# Minibinder variants against bacterioferritin

The target is bacterioferritin, a bacterial iron-storage protein.

Target sequence: MKGNEKLLTVLNQLLADELTAISQYMVHSEMCENWGYGKLHKAIENQAKDEMHHAEWLIQRIIFLEGTPVVSKLNPMKIGASVLEMVTNDQEAELGAVRAYNAAIALAHEVSDQASVDLLIRILKMEEDHEDWAEIQRDQIEQMGLQNYLTVQTEDAAGD

Starting binder, 64 residues: MLEKITGFVQRFVDSFKRDRKKEHGGRDLSPAAAQIFLDTFTRGVAYIYENNPHFHDDLEAFFR

Predicted structure:
Amino acid sequence: MKGNEKLLTVLNQLLADELTAISQYMVHSEMCENWGYGKLHKAIENQAKDEMHHAEWLIQRIIFLEGTPVVSKLNPMKIGASVLEMVTNDQEAELGAVRAYNAAIALAHEVSDQASVDLLIRILKMEEDHEDWAEIQRDQIEQMGLQNYLTVQTEDAAGD
Amino acid sequence: MLEKITGFVQRFVDSFKRDRKKEHGGRDLSPAAAQIFLDTFTRGVAYIYENNPHFHDDLEAFFR
Repeated sequence: MKGNEKLLTVLNQLLADELTAISQYMVHSEMCENWGYGKLHKAIENQAKDEMHHAEWLIQRIIFLEGTPVVSKLNPMKIGASVLEMVTNDQEAELGAVRAYNAAIALAHEVSDQASVDLLIRILKMEEDHEDWAEIQRDQIEQMGLQNYLTVQTEDAAGD
Repeated sequence: MLEKITGFVQRFVDSFKRDRKKEHGGRDLSPAAAQIFLDTFTRGVAYIYENNPHFHDDLEAFFR
């Protein structure tokens, strides 16, 4: 099915953002593992895998609309030097994604592509959950202090 | 270094494939998508490594 060219351009911009986020979260997850924060490692690793699902779904949609997935472009990544900086940078990425997906949904509506609207809303809700997770981490750090927060993060997410 | 980065990325993509296999009704990752992920994330991690020299020791630790 031939897709709208404007929408295909936006889907490829979202794909570039997704591929960027996967690389950023992958590195943050492994840095947390290396520092011994197994709980943070697993949480961020799962978020990276969620973004891999988003990228796969965007690729499939672009191909269905007879577009060409653009996979050669990565946007700037922000690697944190500390857990607080990582969570803050990842939160910024998620907020950017929420804005971009909302704009893409509006365009998909404008061009009467309801199947793209449905996909984009599904992804948007997952990005909102990731932003909420980051917000919760920052609130916990503020409330209990960084050292107490990090002590809990040394626990293995798989139940020790 | 590029070989170590590729190995790390391959292990991550393999972990994603295993998780998909465990999902009820999940289909296998297409070979084309798998290659896209491997190539793109290898470039991404290499970019991070080259642009974050103060993290070289941390970044190299998990490439082992």

The site spans two helical stretches of the target, L19 to W35 and E45 to I59, and loop residues from V71 to A81. Much of it is hydrophobic, with polar and charged residues interspersed. All structures here are computed, and every verdict on binding comes from a prediction about the interface, not from a measurement.

Edits are made to the binder, always starting from the reference, meaning the best design so far.

## Design 1

Note on A to M at position 33 with F to L at position 55: predicted affinity improves greatly. M33 reaches target E56 and I59, where alanine has no steady contact. L55 keeps target I79 and A81 and adds M31. Both flexible side chains may fit the surface better, though their contributions cannot be separated. This becomes the reference.

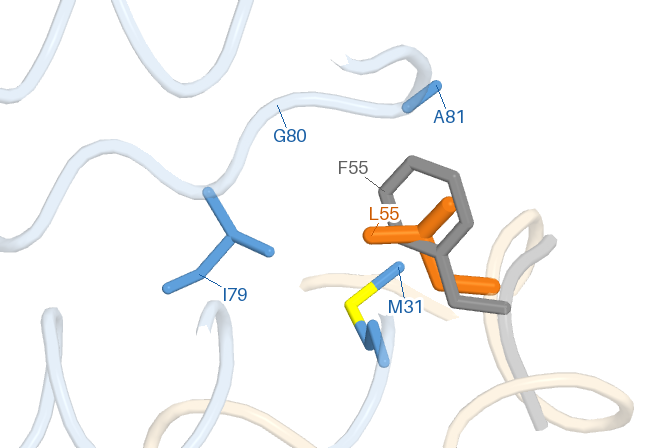
F to L at position 55, with the old side chain gray, the new one orange, and target M31, I79 and A81 blue. Here and below, any dashes link polar atoms that lie close in one sampled model; the discussion ignores those that don't recur across predictions.

## Design 2

F to N at position 8 with R to N at position 20 seems to hurt predicted binding badly. F8 lies against target M26 and E30, while N8 has no steady partner. R20 forms a salt bridge with target E56, which N20 only grazes. The short, neutral amides probably replace neither the ring's surface nor the charge.

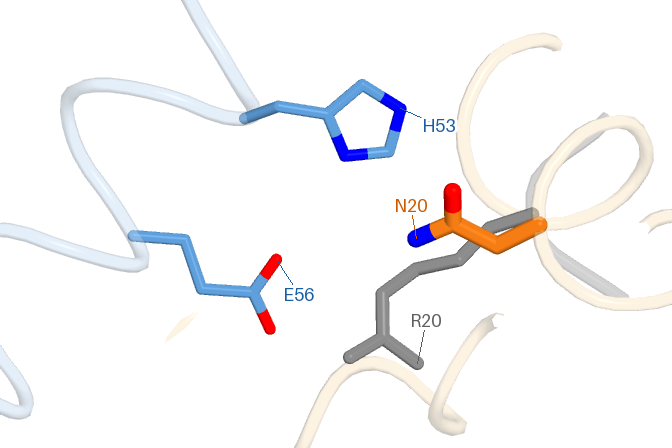
R to N at position 20, beside target H53 and E56.

## Design 3

As a result of L to P at position 59 and F to H at position 62, predicted affinity drops. F62 covers target V27, E30 and M31, but H62 keeps only M31. P59 loses leucine's faint contacts and may distort helix 3, which would fit binder D58 losing its hydrogen bond to target W35.

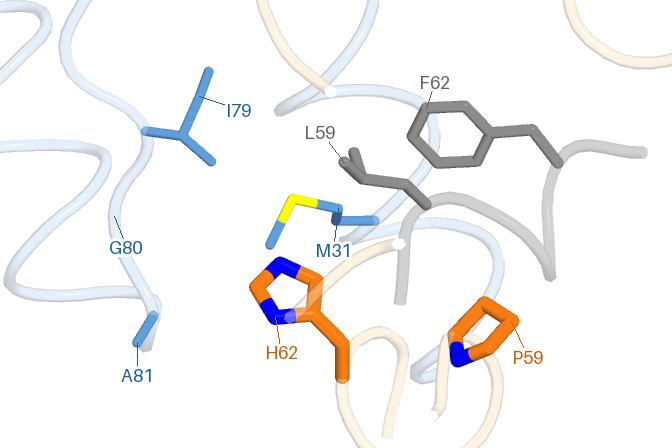
L to P at position 59 and F to H at position 62 near target M31 and I79, with the old binder laid onto the new pose.

## Design 4

The mutant with I to Y at position 36 and F to Y at position 37 is expected to bind far less avidly than the reference. Y36 still meets target V71, and Y37 keeps target M52 while adding a hydrogen bond to its backbone. Elsewhere, binder F12 loses target E45 and binder M33 loses target E56. These small changes hardly explain so large a drop.

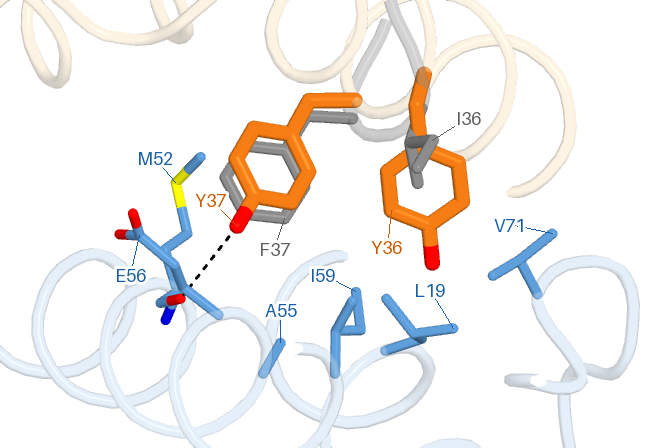
I to Y at position 36 and F to Y at position 37, among target L19, M52, E56 and V71.

## Design 5

Note on I to Y at position 48: predicted affinity weakens sharply. I48 sits between the target's helix (S23, V27) and loop (M77, I79), whereas Y48 keeps only the loop contacts. Binder D58 also loses target M31 and W35. The ring is probably too bulky for this spot.

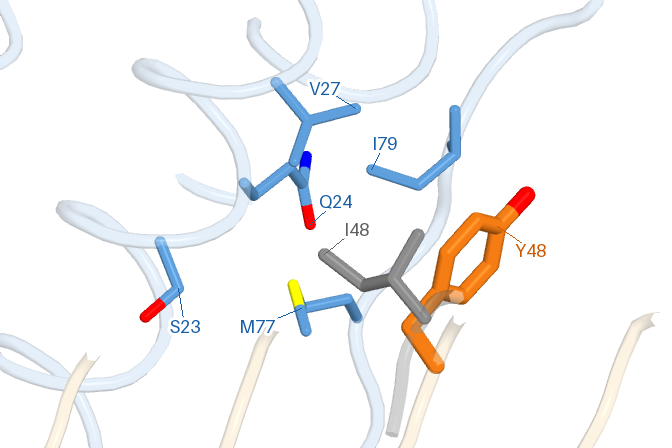
I to Y at position 48, with target S23, V27, M77 and I79.

## Design 6

F to Q at position 41 seems to help predicted binding. F41 rests against target L19, I22, M26 and M52. Q41 keeps target I22 and M26 and hydrogen-bonds to the S23 side chain and the backbone of L19 and S23. The amide apparently satisfies polar groups within a greasy patch, which a phenyl ring cannot do. The edit is carried forward.

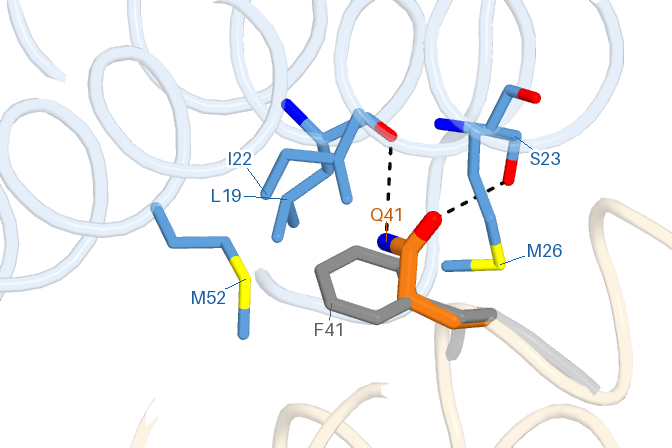
F to Q at position 41, facing target L19, I22, S23 and M26.

## Design 7

With I to Y at position 36 and L to W at position 59, predicted affinity falls. Y36 adds target L19 and I59 to V71, and W59 presses on target V27 and M31, which leucine only brushes. However, binder D58 loses target M31 and its hydrogen bond to W35. The added bulk may unsettle neighbouring contacts.

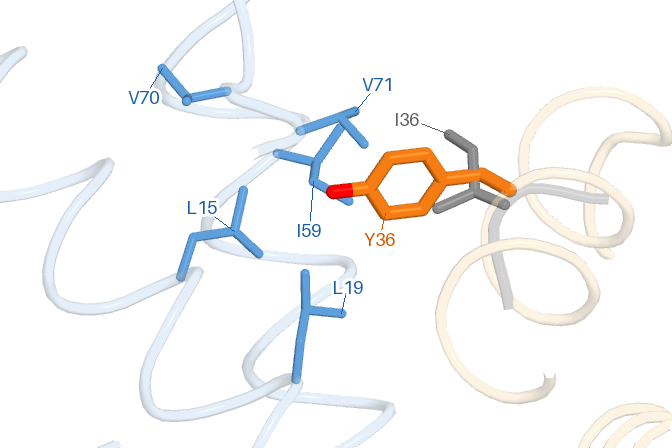
I to Y at position 36, near target L19, I59 and V71.

## Design 8

The mutant with F to L at position 12 and Q to I at position 41 is expected to bind less avidly than the reference. L12 keeps target M26, K49 and M52 but no longer reaches A48. I41 touches only target I22 and cannot make glutamine's hydrogen bonds. Either loss could account for the decline.

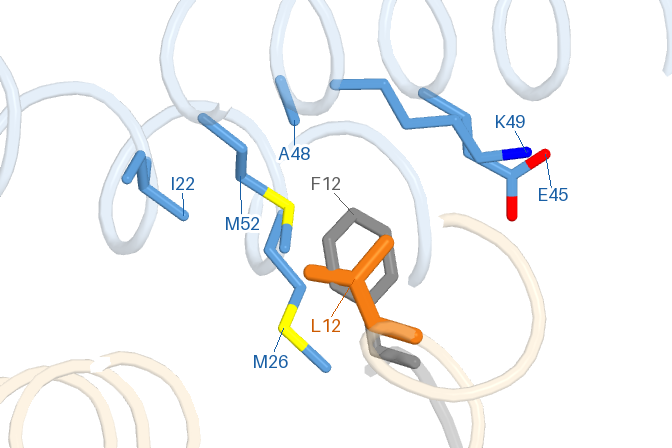
F to L at position 12, with target M26, A48, K49 and M52.

## Design 9

Note on Y to E at position 47 with F to I at position 62: predicted affinity improves. E47 lies against target M77, where tyrosine has no steady contact. I62 covers the same target V27, E30 and M31 with less bulk, and binder V45 gains target V27. The helices may seat more closely, though neither edit is tested alone. Both enter the reference.

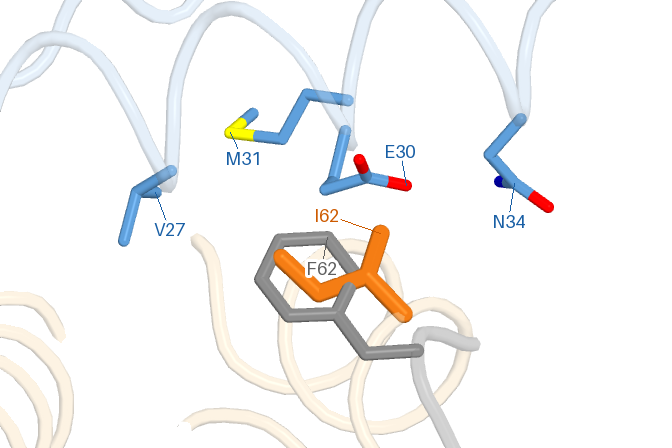
F to I at position 62, against target V27, E30 and M31.

## Design 10

I to V at position 48 with L to P at position 55 seems to hurt predicted binding severely. V48 retains target I79 but gives up S23, V27 and M77. P55 loses leucine's hold on target I79 and A81. Both replacements have less reach, which probably loosens the grip on the target's loop.

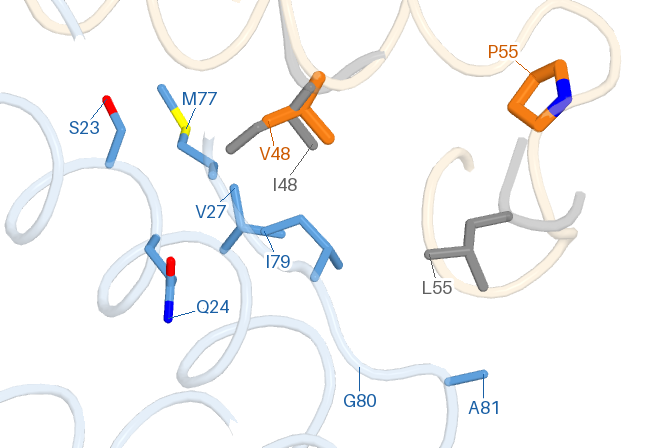
I to V at position 48 and L to P at position 55, with target V27, M77, I79 and A81.

## Design 11

As a result of N to R at position 52, predicted affinity is about unchanged. N52 only skims target I79, while R52 rests on it and hydrogen-bonds to the backbone of target M77. The cost of ordering a long side chain in a loop may cancel that gain. The reference keeps N52.

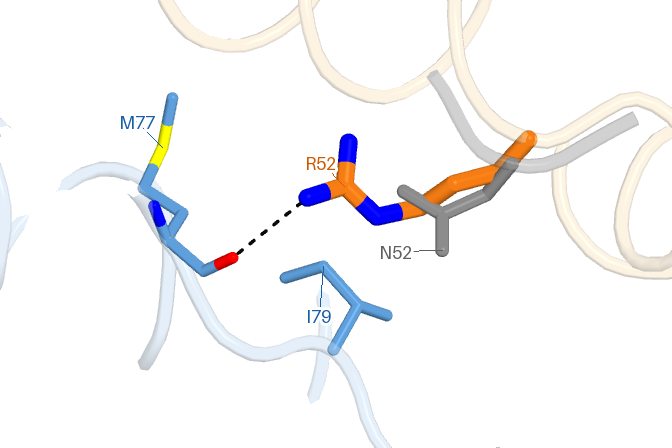
N to R at position 52, beside target M77 and I79.

## Design 12

The mutant with M to F at position 33 and G to Y at position 44 is expected to bind less avidly than the reference. F33 keeps target E56 and I59 and adds Q60. Where glycine makes only glancing contact, Y44 spreads over target L19, T20, S23, K73, L74 and M77. Yet binder F12, R20 and T40 each lose a contact, so the rings may prop the surfaces apart.

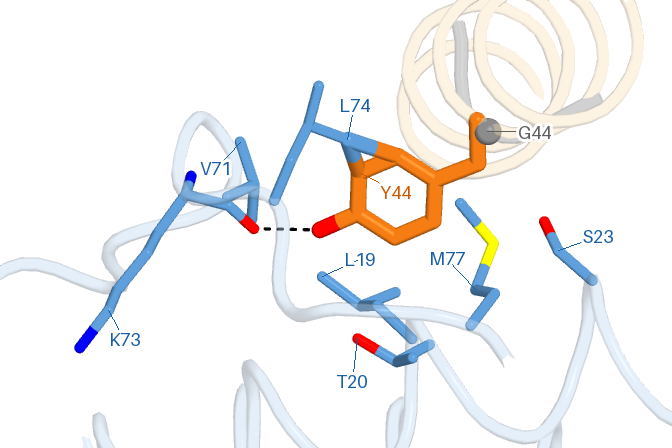
G to Y at position 44, among target L19, S23, K73, L74 and M77.

## Design 13

Note on F to R at position 37 with Q to H at position 41: predicted affinity weakens greatly. R37 trades the ring's packing against target I22, M52 and A55 for contact with L19 and a salt bridge to E56. H41 still hydrogen-bonds to target S23 but loses M26 and the backbone bonds. The new charge pair probably cannot repay these losses.

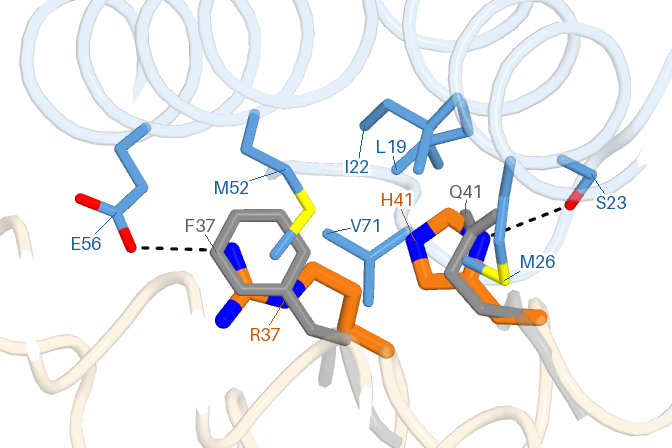
F to R at position 37 and Q to H at position 41, with target L19, I22, S23, M52 and E56.

## Design 14

L to F at position 59 seems to matter little for predicted binding. F59 settles against target V27, M31 and I79, where leucine makes little contact, but binder I62 loses target V27. The two binder residues may compete for the same surface. L59 stays.

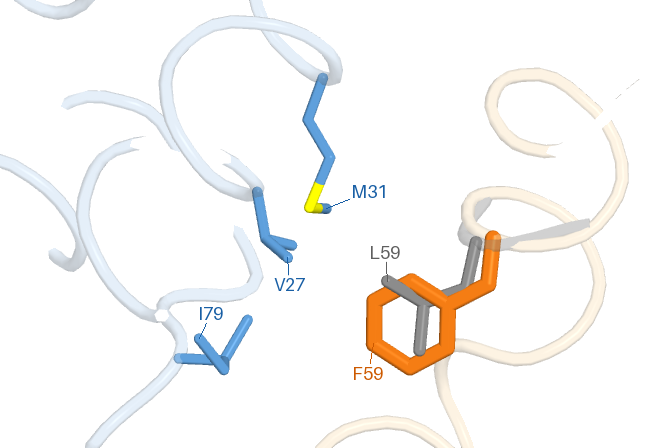
L to F at position 59, near target V27, M31 and I79.

## Design 15

With I to L at position 62, predicted affinity is neither clearly gained nor lost. Both isomers cover target V27, E30 and M31, suggesting that this patch accepts either branching pattern. The reference keeps I62.

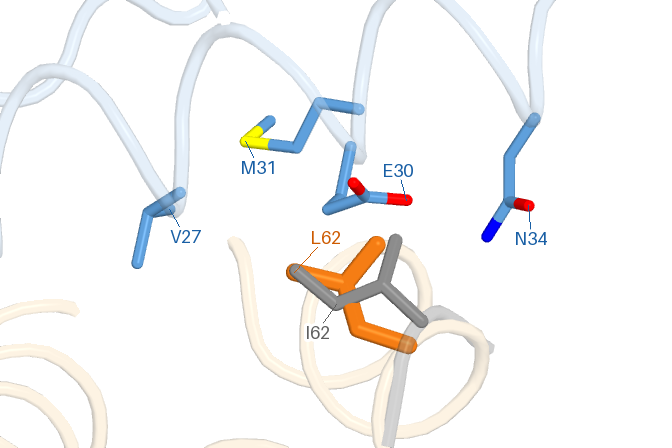
I to L at position 62, against target V27, E30 and M31.

## Design 16

The mutant with F to Y at position 16 is expected to bind much as the reference does. The ring keeps target K49, M52 and H53, and new hydrogen bonds reach target E56 and the H53 backbone. These may simply replace bonds to water. F16 stays.

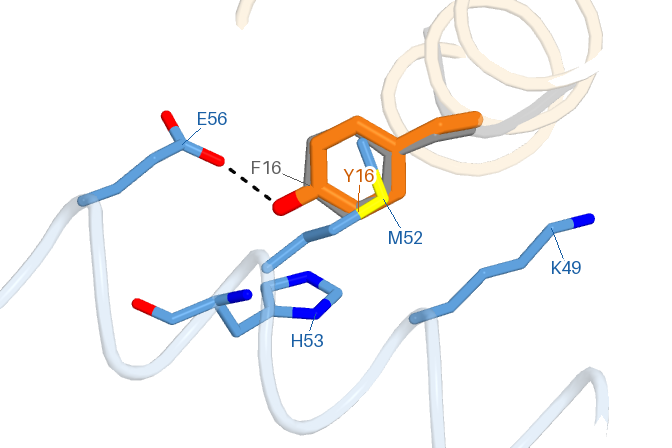
F to Y at position 16, with target K49, M52, H53 and E56.

## Design 17

Note on F to I at position 37 with V to F at position 45: predicted affinity weakens sharply. I37 keeps target M52 but loses I22 and A55. F45 adds target M26 to V27, while binder Q41 loses that same methionine. A gap at position 37, crowding at position 45, or both could be responsible.

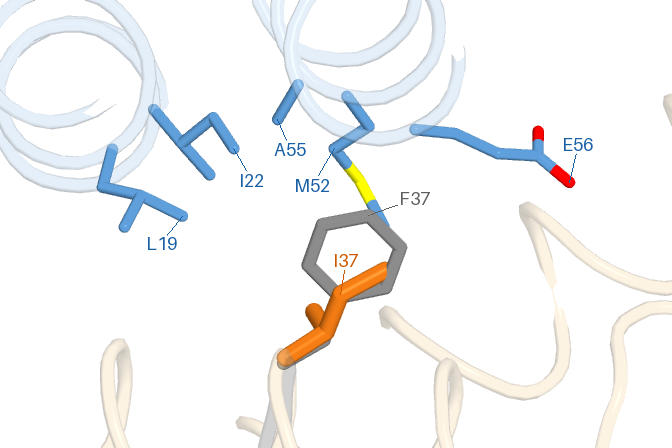
F to I at position 37, facing target I22, M52 and A55.

## What the target wants

Design 9 is the best overall, with a confidently modelled interface and predicted binding far better than the start. It carries M33, Q41, E47, L55 and I62.

Final sequence: MLEKITGFVQRFVDSFKRDRKKEHGGRDLSPAMAQIFLDTQTRGVAEIYENNPHLHDDLEAIFR

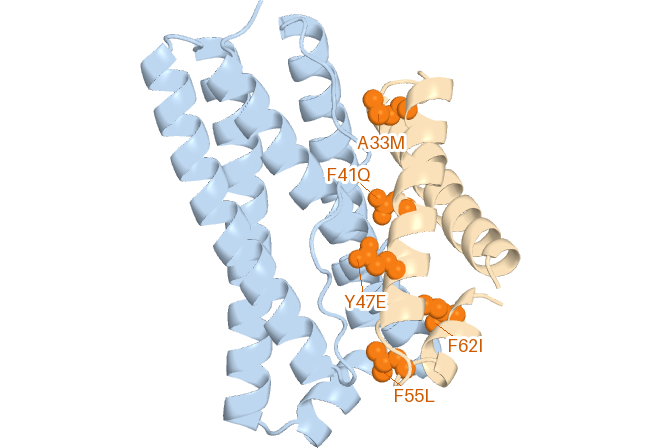
The final complex, with the target pale blue, the binder pale orange, and side chains that differ from the start as orange spheres.

On binder helix 1, the predictions favor aromatic rings at positions 8, 12 and 16 over target M26, K49 and M52, with binder D19 and R20 pairing with target K49 and E56. On helix 2, they favor methionine at 33, phenylalanine at 37, a glutamine at 41 that hydrogen-bonds around target S23, and isoleucine at 48 between the target's helix and loop. Medium-sized aliphatic side chains suit position 55, against target I79 and A81, and position 62, against target V27 and M31.

The predictions disfavor tyrosine at binder position 48. Judging only from paired edits, they also disfavor bulky rings at 36, 44 and 45, proline at 55 or 59, asparagine at 8 and 20, and the replacements tried for F37. Extra contacts at 16, 52 and 59 bring no clear predicted benefit, so a side chain's fit with its neighbours appears to matter more than how much of the target it touches.